User: The target is an SCP2 sterol-binding domain-containing protein from Actinomycetota.

Target sequence: MAESVQEFFKELPGRADQSKTAGMNNSYLFDIEGAGQWLVAVEDGTVNVSEGGGDADTTITTSEETMMAVVRGEQNPTTAYMTGKLKIKGDMGAAMKLQKLF

Starting binder: SEEEEASRAAERQLLRNIDEVAENLKEQLESQPVSEEIKEKVDEFFERQKNRVRRVAQRKGKLNEESQERIADRFWERLEELFDVIERKRREQ

Expert: All structures and binding effects discussed here are computed, not measured.

User: If we swap in V21T, does the binder hold the target any differently?

Expert: Yes, it is predicted to hold far better. Val21, in the binder's first helix, packs against the target's Tyr81 and Met92. Threonine is similar in size but carries a hydroxyl, and it hydrogen-bonds to Tyr81, which plausibly drives the gain. Among other shifts, binder Glu20 gives up its bond to Tyr81 and Glu27 forms a salt bridge with target Lys89. This becomes the working design.

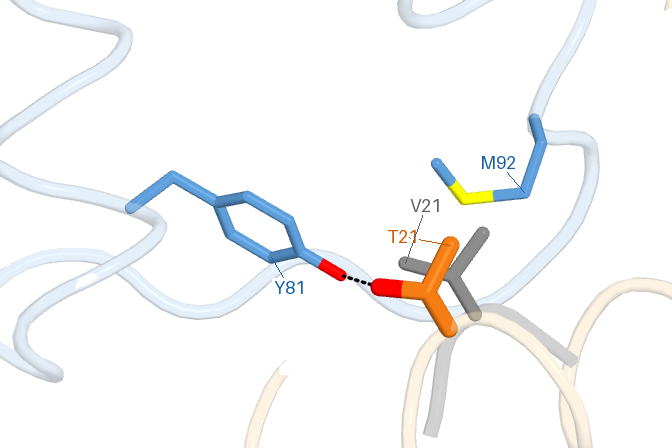
V21T beside target Tyr81 and Met92, with the old side chain gray, the new one orange and target residues blue. Here and below, any dashes link polar atoms that lie close in one sampled model; the text goes by what most predictions agree on, which may be fewer bonds.

User: How would you classify Q13H, N17Y and N24S together: affinity-enhancing, affinity-reducing or neutral?

Expert: Strongly affinity-reducing, by prediction. His13 loses glutamine's contact with target Thr83. Tyr17 packs on target Met82 and Gly84 but lacks asparagine's hydrogen bonds to the Tyr81 and Met82 backbone, and the shorter Ser24 drops a bond to the Gly90 backbone. Any of these losses could contribute.

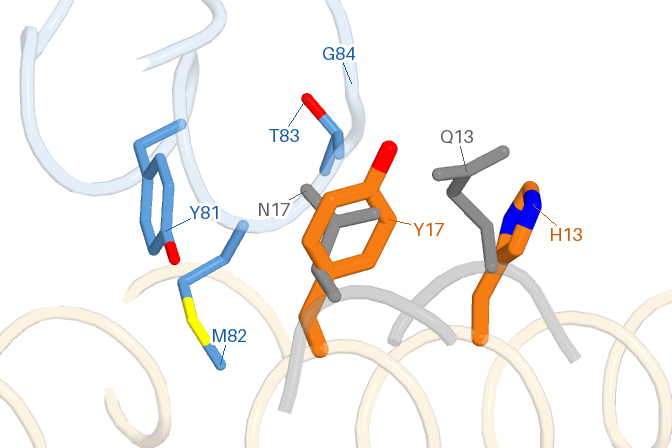
N17Y and Q13H near target Tyr81, Met82, Thr83 and Gly84.

User: After Q13K on the working design, does binding go down?

Expert: No, predicted binding stays level. Gln13 rests on target Thr83, whereas lysine only grazes it and Met82. That packing seems dispensable here, but the swap offers no gain and is left out.

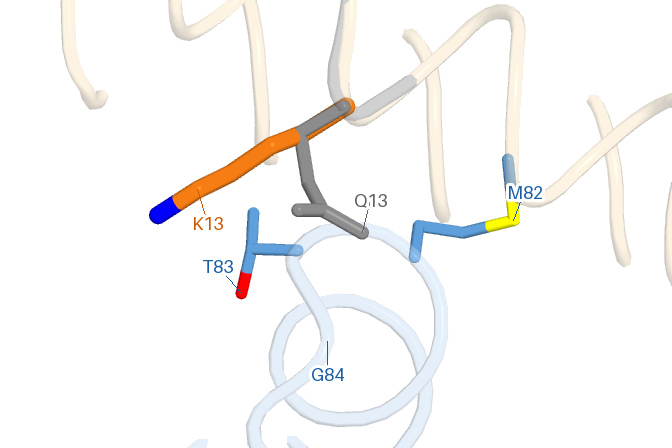
Q13K near target Met82, Thr83 and Gly84.

User: Can I order N17D without worrying about losing binding?

Expert: No, predicted binding drops sharply. Asp17 still packs on target Met82, but trades the bonds to the Tyr81 and Met82 backbone for one to Gly84. Asparagine can donate hydrogen bonds to backbone carbonyls, while charged aspartate cannot and may be repelled by them.

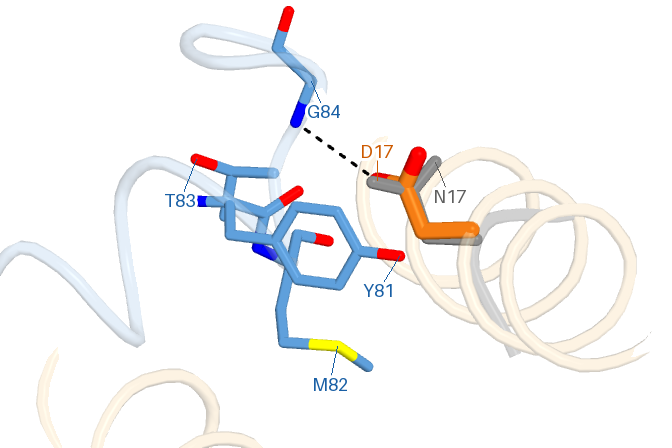
N17D near target Tyr81, Met82, Thr83 and Gly84.

User: Does K89L change the binder's hold?

Expert: Not really, the prediction is about the same. The binder's own Lys89, in its third helix, has no steady contact with the target, and neither does leucine. Lysine stays.

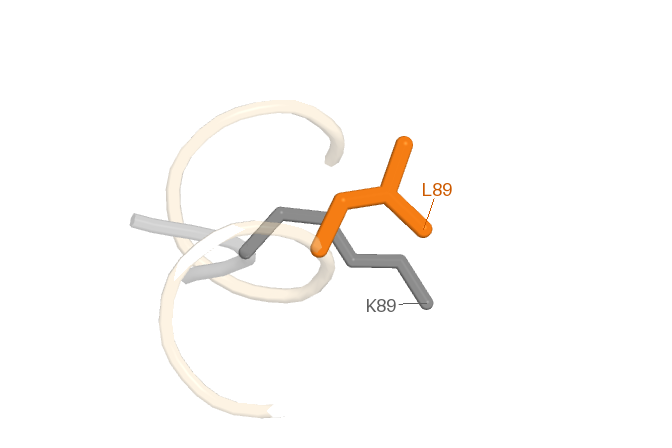
K89L, with no target residue close enough to draw.

User: Which class do N24L, A72L and L79I fall into together?

Expert: Strongly affinity-reducing in the model, which finds no reliable bound arrangement. Beforehand, binder Asn24 bonds to the target's Gly90 backbone, Ala72 fits against Thr78, Thr79 and Met82, and Leu79 touches Met96. Leucine might crowd alanine's spot, but the swaps cannot be judged separately.

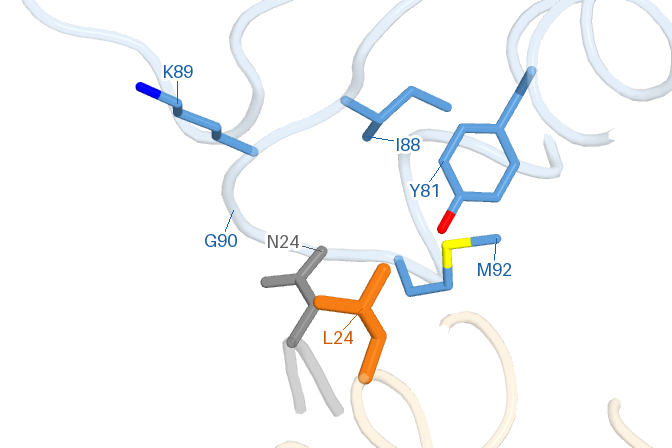
N24L near target Tyr81, Ile88, Lys89, Gly90 and Met92.

User: Does binding fall with L14I, E27Q and E80S?

Expert: No, it is predicted to stay level. Ile14 keeps leucine's contact with target Met82, and Ser80 keeps glutamate's with Met96. Neutral Gln27 loses the salt bridge to target Lys89, which suggests that bridge is not essential. The working design is unchanged.

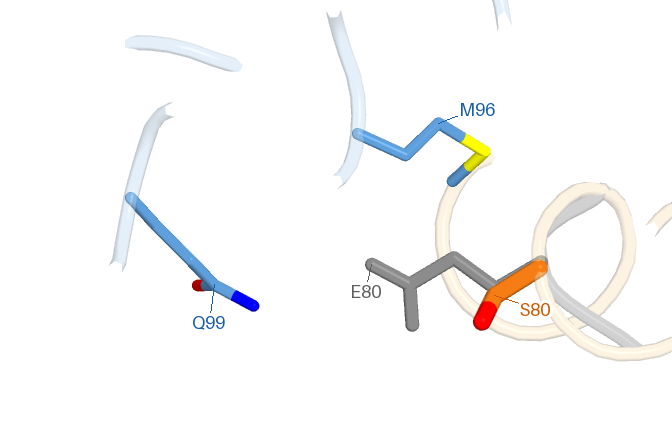
E80S near target Met96 and Gln99.

User: Can I order F83H without losing binding?

Expert: Yes, predicted binding improves. In the binder's third helix, histidine packs on target Gly93 and Met96 just as phenylalanine does, and binder Glu69 gains packing on target Asn76. A smaller, more polar ring may suit this spot, though the contacts do not clearly explain the gain. His83 joins the working design.

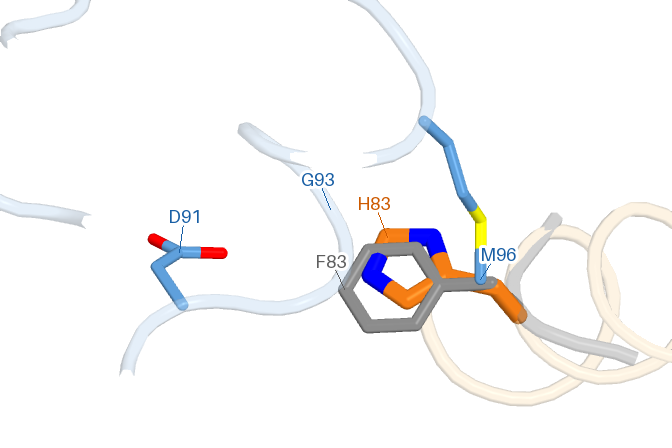
F83H near target Asp91, Gly93 and Met96.

User: With N24L alone, does the binder hold any differently?

Expert: Yes, its predicted hold weakens. Leucine preserves the packing on target Lys89 and Met92, but has no polar group to replace Asn24's bond to the Gly90 backbone. This exposed stretch of backbone seems to favor a hydrogen-bonding partner.

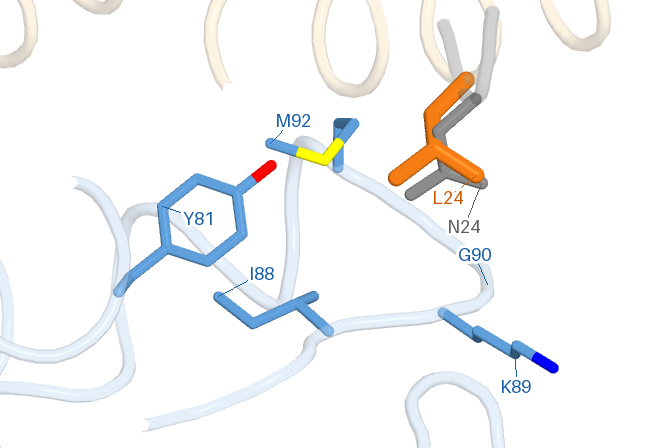
N24L beside target Tyr81, Ile88, Lys89, Gly90 and Met92.

User: How do N24L, Q28N and D73N classify as a set?

Expert: Affinity-reducing, as modelled. Leu24 again lacks the bond to target Gly90. Binder Gln28 bonds to target Asp91 and the Met92 backbone, but Asn28 only brushes Asp91, and Asn73 loses aspartate's bond to target Asn76. Since N24L is unfavorable by itself, this says little about the other two.

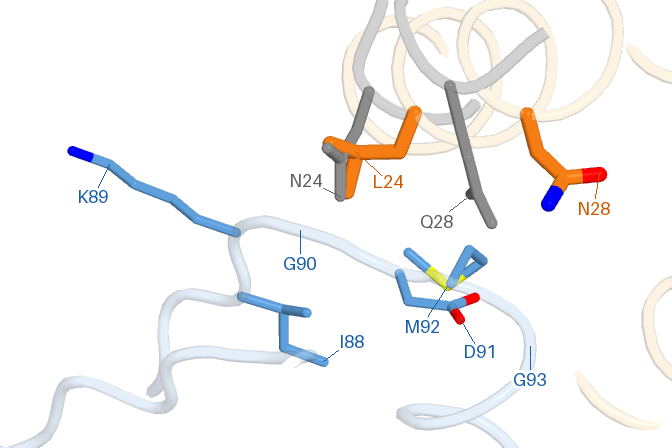
N24L and Q28N along the target stretch from Ile88 to Gly93.

User: Does binding go down after Q13F?

Expert: Yes, the prediction goes down. Phenylalanine gives up glutamine's packing on target Thr83 and hardly reaches Met82, perhaps leaving a greasy ring exposed. Lysine loses the same packing without a penalty, so contacts alone do not explain this.

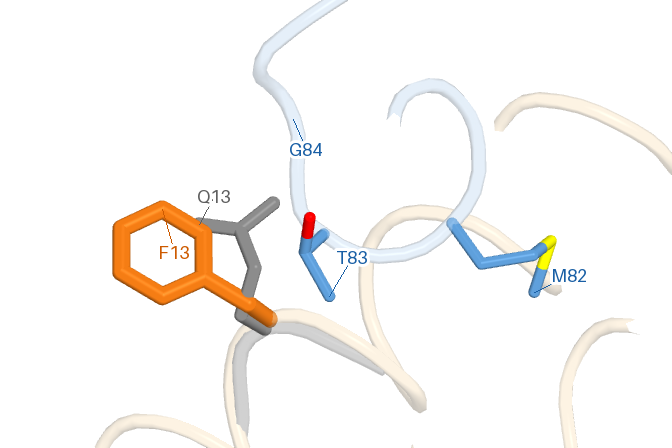
Q13F near target Met82, Thr83 and Gly84.

User: Is it safe for binding to order N24E, L25Y and W76G together?

Expert: No, expect a large drop. Glu24 trades the bond to the target's Gly90 backbone for a salt bridge with Lys89, and Tyr25 packs on Met92, which leucine only skims. Gly76, however, removes a tryptophan ring spanning target Thr78, Tyr81, Met92 and Met96. That cavity is a likely culprit, though it is not isolated here.

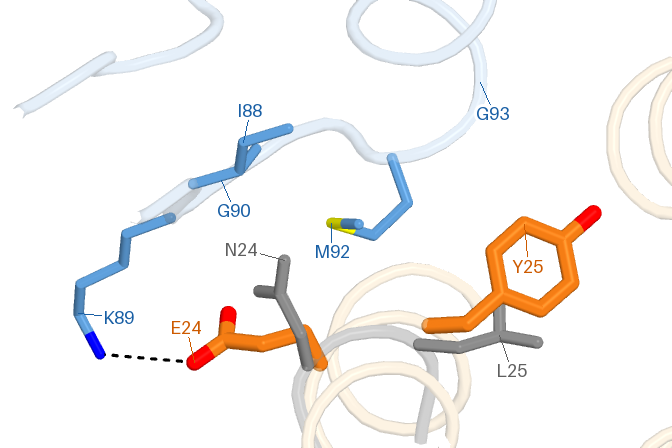
N24E and L25Y near target Ile88, Lys89, Gly90, Met92 and Gly93.

User: If we swap in R16K, N17T and Q28N, does the hold change?

Expert: Yes, it is predicted to strengthen. Neither arginine nor lysine at binder position 16 makes steady contact. Asn17 at this stage only packs on target Met82, whereas Thr17 also packs on Tyr81 and bonds to the Met82 backbone. Asn28 lets go of Asp91 and bonds to the backbone of both Gly90 and Met92. Short polar side chains may fit this backbone well, but no single swap can take the credit. All three enter the working design.

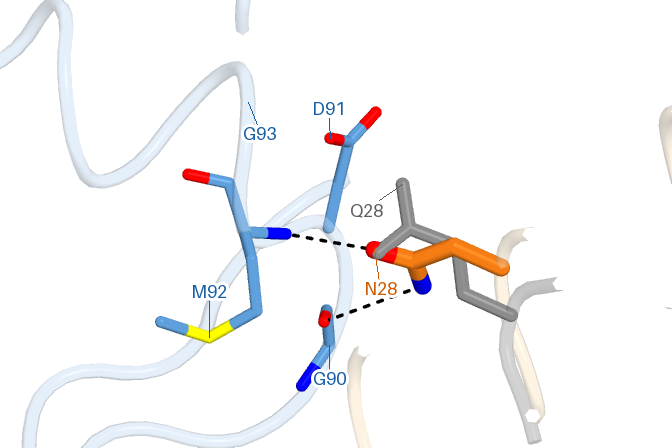
Q28N near target Gly90, Asp91, Met92 and Gly93.

User: Are Q13D, Q68Y and F75L together enhancing, reducing or neutral?

Expert: Strongly reducing for predicted affinity. Asp13 loses glutamine's packing on target Thr83 and Gly84. Tyr68 settles on Thr83, which Gln68 scarcely reaches, and Leu75 keeps phenylalanine's contact with Met82. Binder Ile18 also leaves Met82 and Asn24 loses its hydrogen bonds, suggesting that the first helix sits less well.

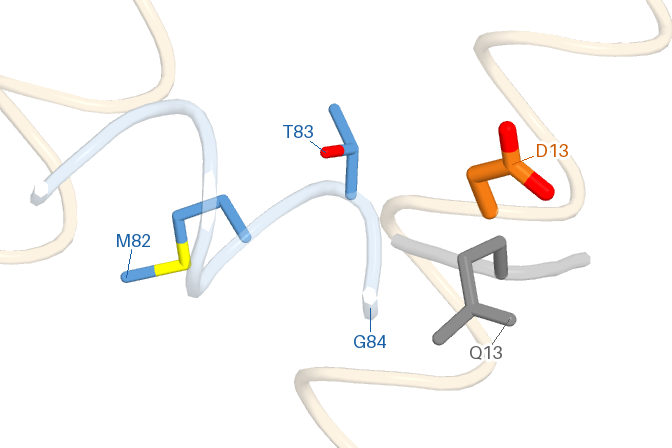
Q13D near target Met82, Thr83 and Gly84.

User: After T17L, does binding decrease?

Expert: Yes, it is predicted to decrease. Leucine still packs on target Tyr81 and Met82, but without threonine's hydroxyl it cannot bond to the Met82 backbone. As at binder position 24, packing alone seems a poor substitute.

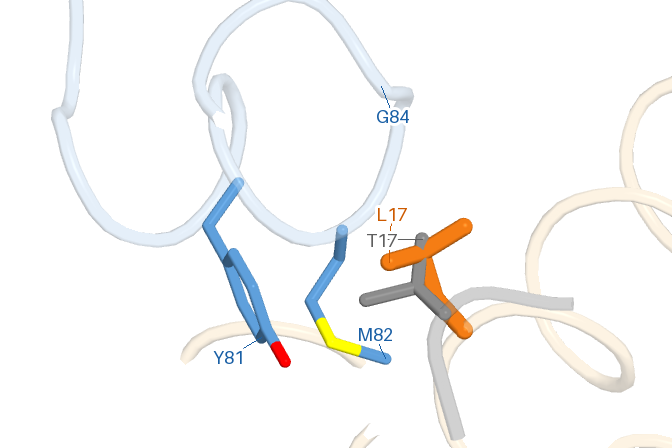
T17L near target Tyr81, Met82 and Gly84.

User: Can I order W76E and keep the binding?

Expert: No, expect it to drop. Binder Trp76 covers target Thr78, Tyr81, Ile88, Met92 and Met96. Glutamate hydrogen-bonds to Thr78 and Gln99, but packs only on Thr78. Those bonds apparently cannot repay leaving a largely hydrophobic patch uncovered.

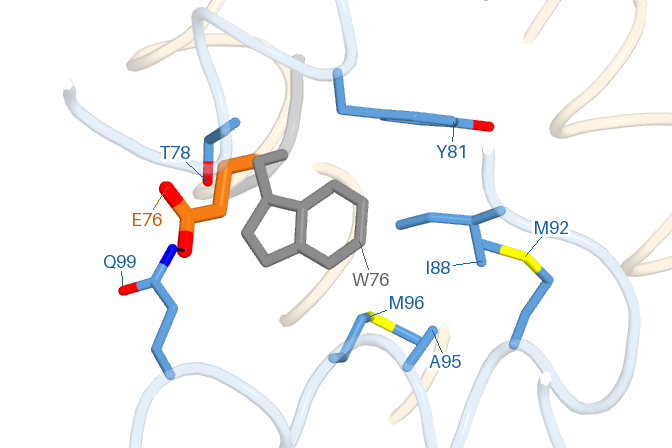
W76E among target Thr78, Tyr81, Ile88, Met92, Ala95, Met96 and Gln99.

User: Does the binder hold differently with E69Y?

Expert: Not really, it is predicted to hold as before. Tyr69 packs on target Asn76 where glutamate hydrogen-bonds to it. Binder Asp73 also loses its bond to Asn76, and Glu27 its salt bridge, so these contacts seem negotiable. Glu69 stays.

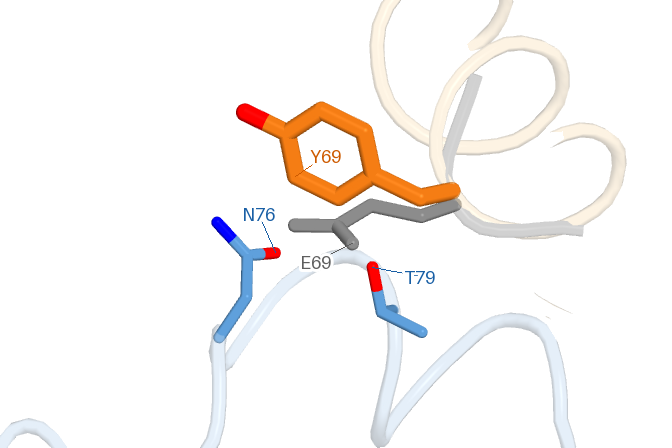
E69Y near target Asn76 and Thr79.

User: How would you classify Q13N, N24K and F75M together?

Expert: Strongly affinity-reducing, by prediction. The shorter Asn13 loses contact with target Thr83 and Gly84, while Met75 keeps phenylalanine's contact with Met82. Lys24 packs on Met92 but loses asparagine's bonds to target Lys89 and the Ile88 backbone. Repulsion between the lysines may contribute, though the swaps are not separated.

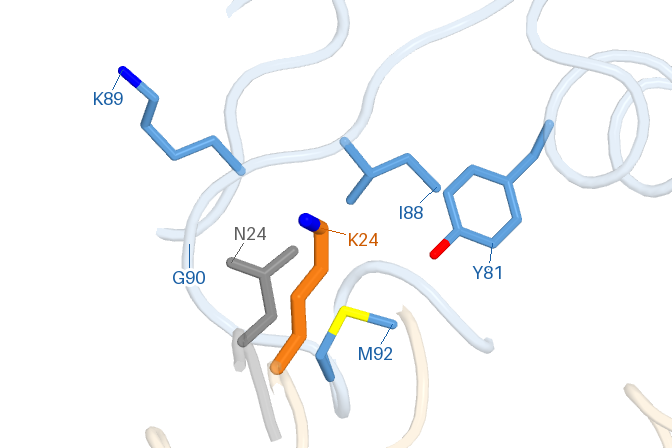
N24K near target Tyr81, Ile88, Lys89, Gly90 and Met92.

User: Does binding go down with T17L, T21L and W76I?

Expert: Yes, steeply in the prediction, and no dependable complex emerges. The swaps remove the hydroxyls that bond to the target's Met82 backbone and Tyr81, along with the broad tryptophan ring. Those losses plausibly add up, but there are no new contacts to inspect.

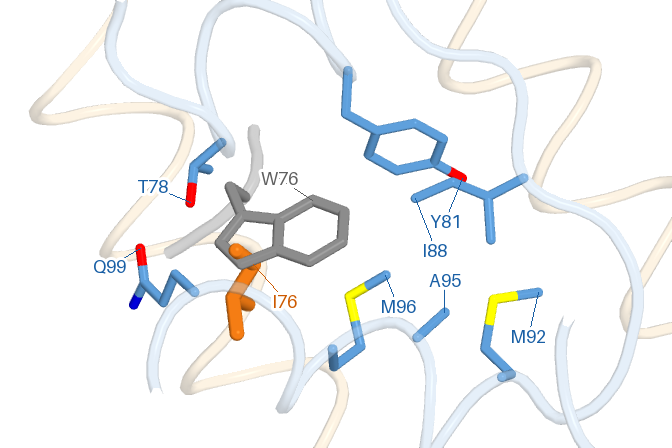
W76I among target Thr78, Tyr81, Ile88, Met92, Ala95, Met96 and Gln99.

User: Which design comes out best overall?

Expert: The working design with V21T, F83H, R16K, N17T and Q28N. It is predicted to bind far better than the start, with a confidently modelled interface.

Final binder: SEEEEASRAAERQLLKTIDETAENLKENLESQPVSEEIKEKVDEFFERQKNRVRRVAQRKGKLNEESQERIADRFWERLEELHDVIERKRREQ

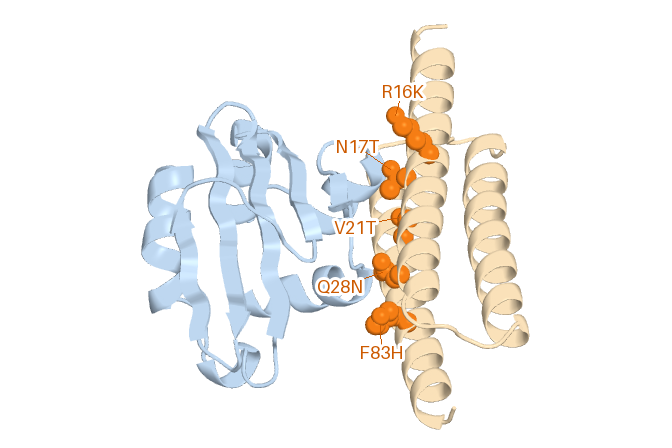
The whole final complex, with the target pale blue, the binder pale orange and side chains that differ from the start as orange spheres.

User: What does this target want from a binder?

Expert: The predictions favor a hydrophobic center bordered by compact, neutral hydrogen-bonding side chains. Binder Trp76 covers the patch around target Tyr81, Met92 and Met96. Leu14, Ile18, Ala72 and Phe75 surround target Met82, while Leu79 and His83 meet Met96, with histidine preferred over phenylalanine.

Along the binder's first helix, they favor Thr21 for bonding to target Tyr81, Thr17 for the Met82 backbone, and Asn24 for the stretch from Ile88 to Gly90. Asn28 bonds to nearby backbone too, though its benefit is never isolated. Binder positions 27, 69, 80 and 89 look more tolerant.

The predictions argue against aspartate at binder position 17, leucine at 17 or 24, phenylalanine at 13, and giving up the large aromatic side chain at 76.